Side-chain substitutions in a minibinder for a reductase activating protein

The target is the anaerobic ribonucleoside-triphosphate reductase activating protein of Pseudomonas aeruginosa, possibly a single domain of it.

Target sequence: RRQGVLQAVVYSGGDATLQAALGDAMRTVRELGFRVGLHSAGINPRAFARVLAQSDWVGFDVKAPAEDVAAITGVDGSGAANWRSLECLLDSGVAYECRTTVHWRLFDSERLWRLATRLREMGVERFAVQLARPARQLDPQLLAKPAPQGAAQLWRELEELFPAFELRDA

Starting minibinder, 78 residues: MRRRRRREKERLRRILRRRLDRGLDRRTRRRIRRAYRYALKLVVLRSVSVVFRDDDGLYEFEVNAVELYRYLSDEIAR

In silico complex, binder last:
């Protein structure tokens, strides 16, 4: 059993915002006296916006710079949706952290820096990078690529760019 | 999928009975039953996580509906 004091329930997966029952579920948990978090990439901006007022905290997944998202997701329009939902989040005033999962097969230093600067220009203050886990993948095309030269400098620059930056290793 | 949902619902009911046998006050029992009804709805949902605080900070990990109900009812019954 985990030690500690239960603080919150966090909805994720999917994206959770696609589930019609989500709003009622969030309200029920808050009525029981717990805080509610939401992890979402906002793949449907309308659905995402409808539950923001009921969220105590959002972990928002930003996939890549908007122009690059469709190449990563394979879905036309996914960049516009992802970034429209980010705008909704920032306008809402709800507590948040923006997060990006980095696979070095899908990102290089330039793409990550371009993403970060655009997030900062929008007023994002809390940003985390999650380095992807390589060891559980059996698809050869997804084998881990080593971090680029100069990654340590990149992390220092990101720490300076954001009031709150966190690097999460695999 | 229907068999997994039946097993999870059966587990939820067993937890409910054990919590209600603890001599809790009326308000606490009501909250235990409300959490139970909530967990029944979650049997169809895909993914939920819980966040705990300890000396090292906040920890988040994924749970199923049965695990969630156990955590919620335990906290409510404290």
């Amino acid at each position: 059993r985990r030690q500690g004091v239960l603080q919150a329930v966090v909805y994720s997966g999917g994206d959770a915002t696609l589930q019609a029952a989500l709003g009622d579920a969030m309200r029920t948990v808050r009525e029981l006296g717990f805080r509610v978090g939401l992890h979402s990439a906002g793949i449907n901006p309308r659905a995402f916006a409808r539950v923001l007022a009921q969220s105590d905290w959002v972990g928002f997944d930003v996939k890549a710079p908007a122009e690059d998202v469709a190449a990563i997701t394979g879905v036309d329009g996914s960049g516009a949706a992802n970034w429209r939902s980010l705008e909704c989040l920032l306008d809402s005033g709800v507590a948040y952290e923006c997060r990006t999962t980095v696979h070095w097969r899908l990102f290089d230093s330039e793409r990550l820096w371009r993403l970060a600067t655009r997030l900062r220009e929008m007023g994002v203050e809390r940003f985390a990078v999650q380095l992807a886990r390589p060891a559980r993948q059996l698809d050869p095309q997804l084998l881990a690529k080593p971090a680029p030269q100069g990654a340590a400098q990149l992390w220092r620059e990101l720490e300076e760019l954001f009031p709150a930056f966190e690097l999460r290793d695999a | 999928m229907r068999r997994r949902r039946r097993r999870e619902k059966e587990r939820l009911r067993r937890i409910l009975r054990r919590r209600l046998d603890r001599g809790l006050d009326r308000r606490t029992r009501r909250r235990i039953r409300r959490a139970y009804r909530y967990a029944l709805k979650l049997v169809v949902l895909r993914s939920v996580s819980v966040v705990f605080r300890d000396d090292d900070g906040l920890y988040e990990f994924e749970v199923n509906a049965v695990e969630l109900y156990r955590y919620l009812s335990d906290e409510i019954a404290r």

All structures and binding effects here are computed and await experimental testing.

The starting design is the first reference, the best design so far, on which each mutant is built. The first mutant combines R34->Y in the binder's second helix with L72->S in its third. R34 grazes target E31 and L32, while L72 rests on target F34. Modelling says the pair weakens the interface. No reliable bound structure emerges. Serine may leave F34 uncovered, but either substitution could be responsible.

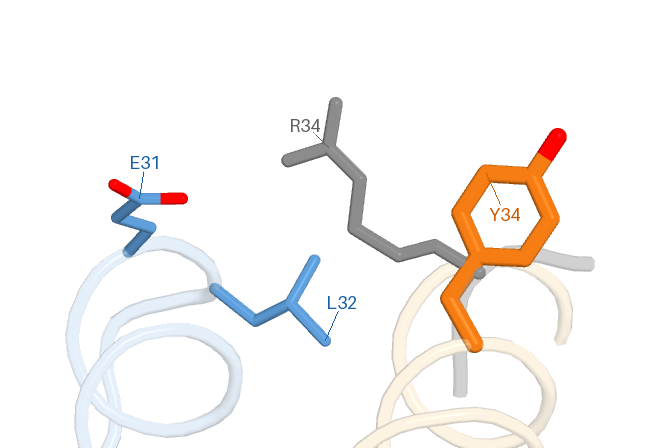
R34->Y near target E31 and L32, with the old side chain gray, the new one orange and target residues blue. Only one of the repeated predictions is pictured each time, with dashes for its possible hydrogen bonds; the text follows the consensus of the predictions, so the two can differ.

V51->W lies in the binder's first strand, where valine makes backbone hydrogen bonds to target Q7 and A8 and packs on A8. Predicted binding stays about where it was. Tryptophan keeps the Q7 bond and reaches target W57, but the A8 contacts go, as do those of binder L45 and S47 with target Q19 and S12. Gains and losses may cancel, and valine stays.

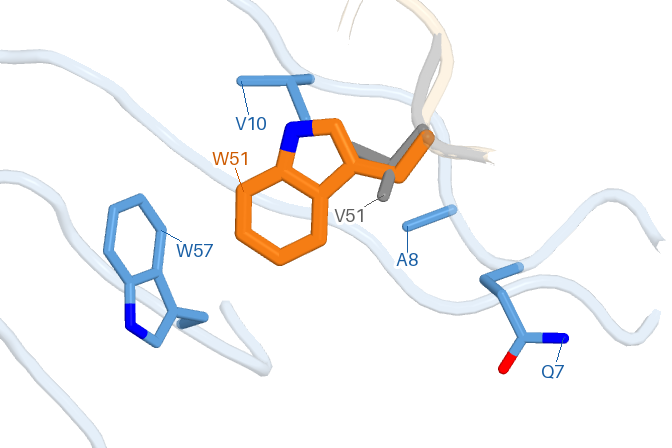
V51->W with target Q7, A8, V10 and W57.

R31->I replaces a second-helix arginine that hydrogen-bonds to the backbone of target L32. For this variant, computed binding deteriorates. Its placement is uncertain, perhaps because isoleucine's side chain cannot donate that bond.

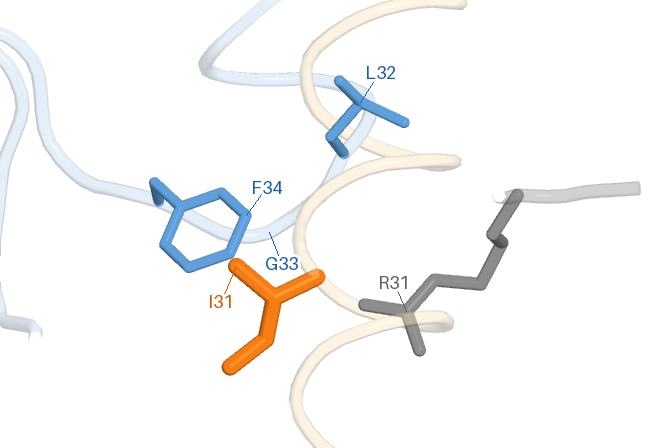
R31->I laid onto the reference pose, with target L32, G33 and F34.

F52->V shrinks a first-strand residue that lies against target G4, V5 and L6. With this substitution, the target is expected to find the binder a tighter partner. Valine touches only G4, but binder D54 gains a salt bridge to target R2, and binder Y71 bonds to the R2 backbone and packs on L6. Removing the ring may let these neighbors settle closer. The mutant becomes the reference.

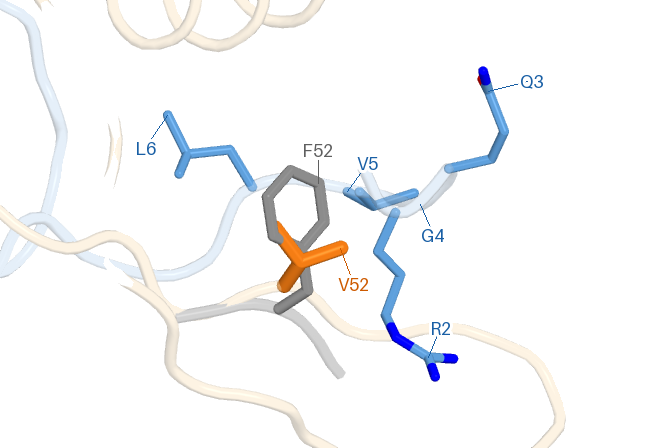
F52->V with target R2 through L6.

The next mutant joins Y38->H in the second helix with S47->V in the following loop. Y38 hydrogen-bonds to target Y11 and packs on A25, T28 and V29, while S47 only brushes target S12. Predicted binding is enhanced. Histidine keeps those contacts and also packs on Y11, V47 lies against S12 with a backbone hydrogen bond, and binder I76 reaches target L32. Both substitutions are carried forward, their separate contributions unknown.

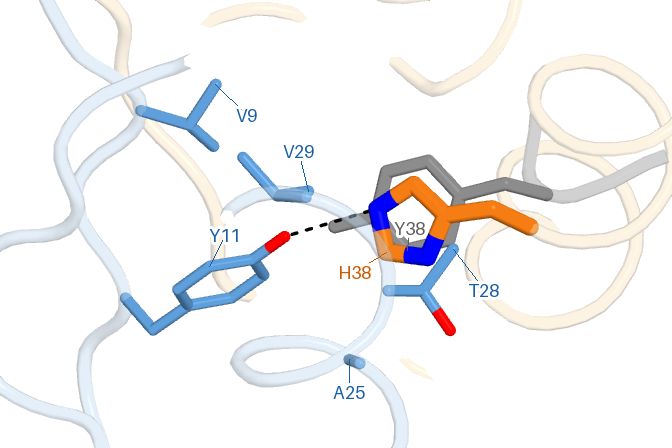
Y38->H with target V9, Y11, A25, T28 and V29.

L72->M alters the leucine resting on target F34. In silico, affinity improves over the reference. Methionine touches both L6 and F34, suggesting that a flexible, unbranched chain fits this hydrophobic patch better. Binder V52 also gains target L6, and R34 gains T28 and L32, although I76 loses L32. M72 is retained.

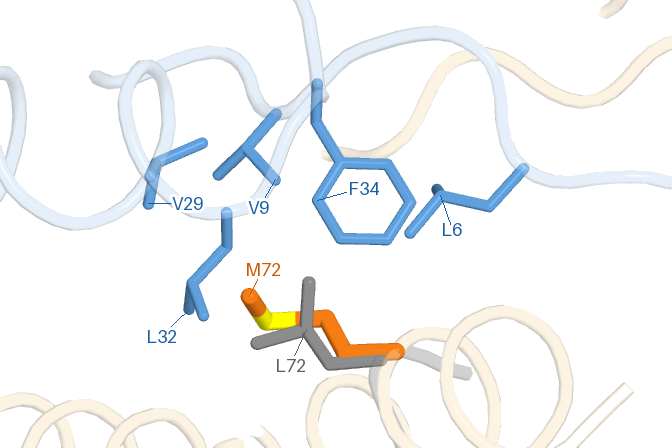
L72->M with target L6, V9, V29, L32 and F34.

V48->P falls at the start of the first strand, where valine packs on target Y11. Modelling says it greatly weakens the interface. No dependable pose remains. Proline lacks an amide hydrogen and restricts the backbone, so it may distort the strand that pairs with the target.

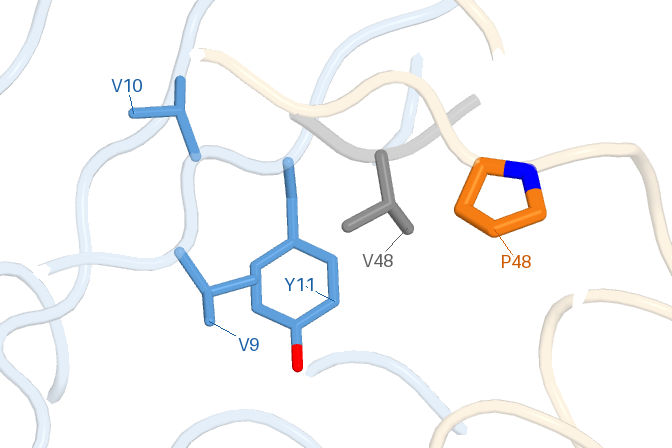
V48->P with target V9, V10 and Y11.

E75->A shortens a third-helix side chain lying across target V5, L6 and F34. Here predicted binding gets much worse. The complex is no longer well defined. Despite its charge, glutamate probably supplies packing through its methylene groups, at a reach alanine cannot match.

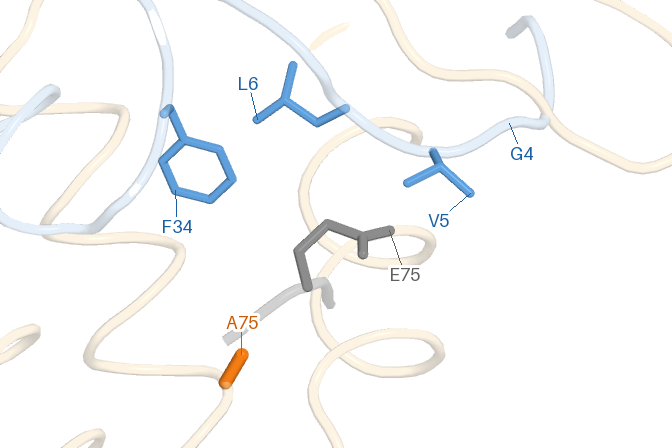
E75->A laid onto the reference pose, with target G4, V5, L6 and F34.

R53->Q changes a first-strand residue that makes a backbone hydrogen bond with target V5 and packs on Q7. For this variant, modelled binding persists essentially unchanged. Glutamine preserves both contacts, though binder V51 stops packing on Q7. The positive charge appears dispensable, but the reference keeps arginine.

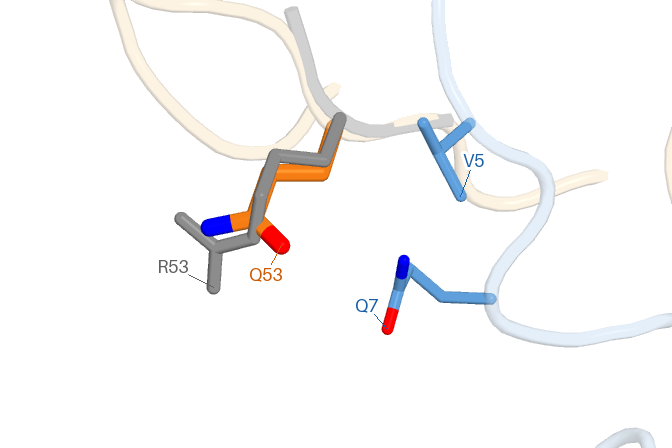
R53->Q with target V5 and Q7.

V50->F and E60->P come together, in the first and second strands. V50 packs on target L6, and E60 hydrogen-bonds to target H39. With both installed, the binder is predicted to be a far looser partner. It finds no convincing placement. The ring could crowd L6, while proline removes the hydrogen-bonding side chain and could disrupt its strand. This mutant cannot distinguish the two effects.

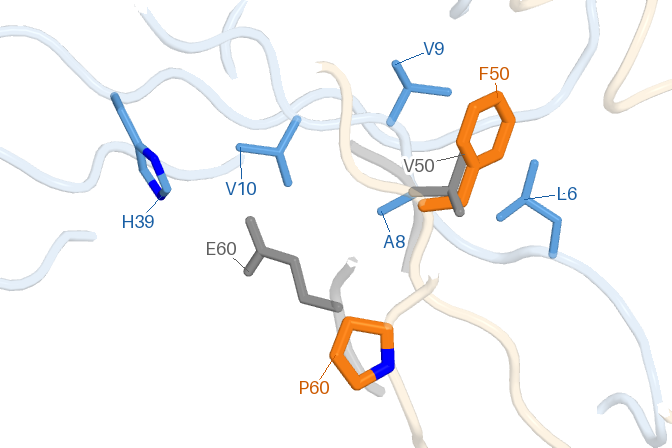
V50->F and E60->P with target L6, A8, V9, V10 and H39.

D54->S replaces the first-strand aspartate paired with target R2. Computed binding is roughly preserved. Serine hydrogen-bonds to the backbone of target Q3 instead, and binder R34 loses its packing on target T28 and E31. The new bond may compensate for the salt bridge. The reference is unchanged.

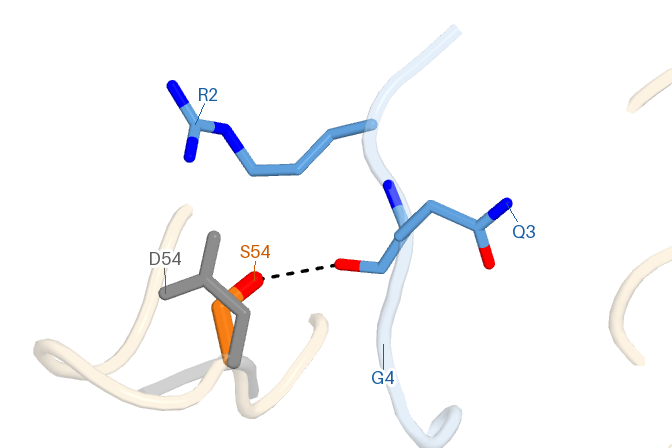
D54->S with target R2, Q3 and G4.

Another mutant pairs L45->K with S49->T. L45, in the second helix, packs on target Q19, and S49, in the first strand, makes a backbone hydrogen bond with target V10. In silico, affinity declines steeply from the reference. With no trustworthy structure, the cause is unresolved. Lysine may put a charge where packing is needed, or threonine's extra methyl may crowd the paired strands.

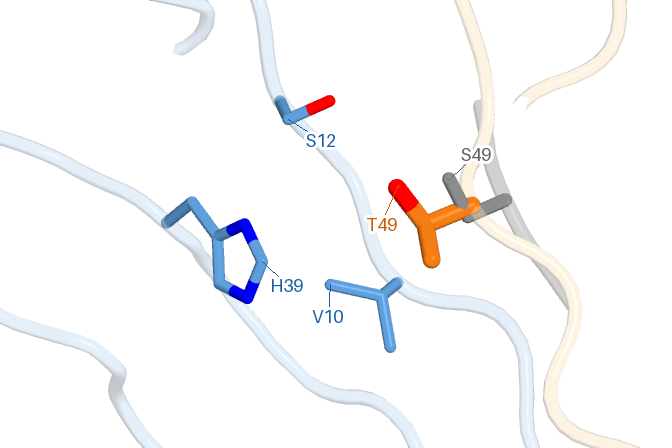
S49->T with target V10, S12 and H39.

V50->F is now made alone, again replacing the valine against target L6. Modelling says it severely weakens the interface. Again no credible pose forms, so this substitution could by itself explain the earlier double mutant, leaving the effect of E60->P unknown. The space beside L6 is probably too small for the ring.

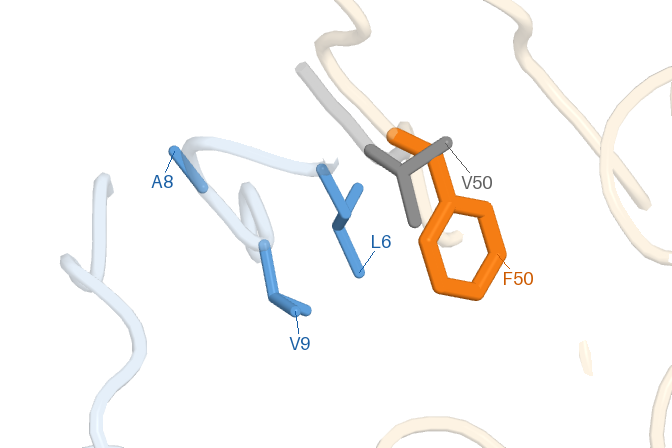
V50->F with target L6, A8 and V9.

R53->E reverses the charge of the residue that contacts target V5 and Q7. Predicted binding stays about level. Glutamate keeps both contacts and adds a hydrogen bond to Q7, while binder V51 loses its packing there. Since positive, neutral and negative residues fare alike, the backbone bond probably matters more than charge. Arginine remains.

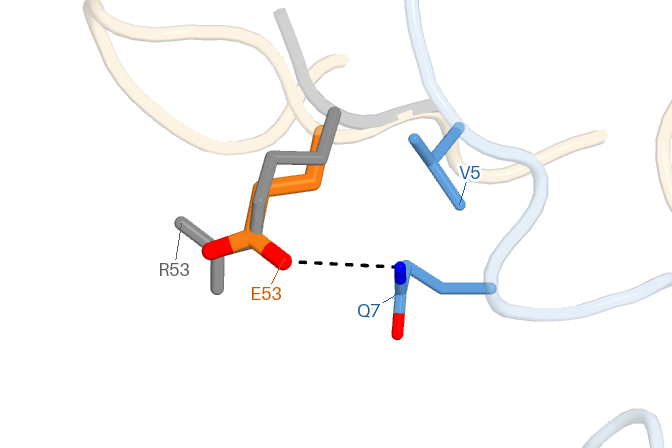
R53->E with target V5 and Q7.

K41->M in the second helix accompanies V47->E in the loop. K41 has no stable target contact, while V47 makes a backbone bond to target S12 and packs on S12 and G13. For this variant, computed binding improves. Methionine reaches target A25. Glutamate keeps the S12 bond and G13 packing and adds a hydrogen bond to the G13 backbone, while binder R34 loses target T28. New nonpolar packing, the new bond or both could account for the gain, and both substitutions are kept.

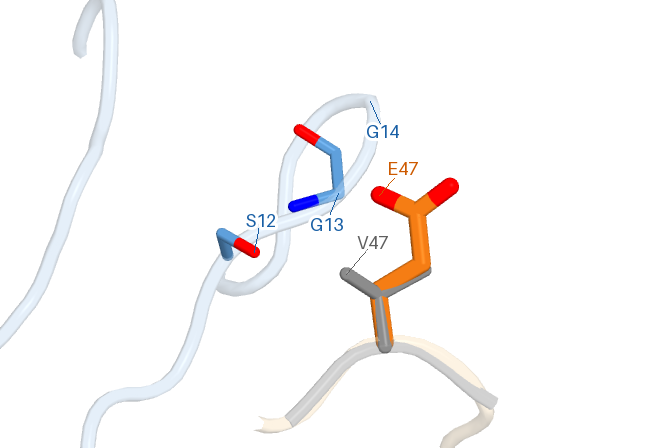
V47->E with target S12, G13 and G14.

This mutant is the best design overall, with a confidently modelled interface and predicted binding far better than at the start. It carries Y38->H, K41->M, S47->E, F52->V and L72->M.

Final sequence: MRRRRRREKERLRRILRRRLDRGLDRRTRRRIRRAYRHALMLVVLREVSVVVRDDDGLYEFEVNAVELYRYMSDEIAR

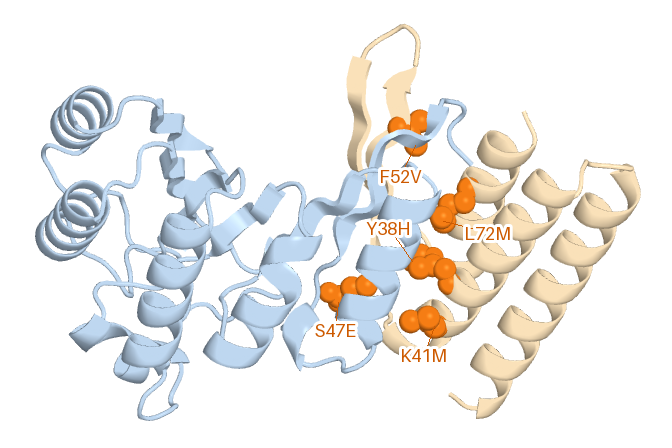
The final complex, with the target pale blue, the binder pale orange and side chains that differ from the start as orange spheres.

The predictions favor a binder whose residues 47 to 53 pair backbone to backbone with target V5 to S12. Along this strand they prefer valine to proline at 48, and valine to phenylalanine at 50 and 52. Position 51 tolerates tryptophan, 53 accepts either charge, and 54 accepts aspartate or serine.

Around the strand, they favor long side chains over target L6 and F34, namely methionine at 72 and glutamate rather than alanine at 75, and an arginine at 31 that can bond to the target L32 backbone. H38 against target Y11, M41 against A25 and E47 beside G13 are supported only as parts of double substitutions. Likewise, the pairs R34->Y with L72->S and L45->K with S49->T are disfavored, without any one member being singled out.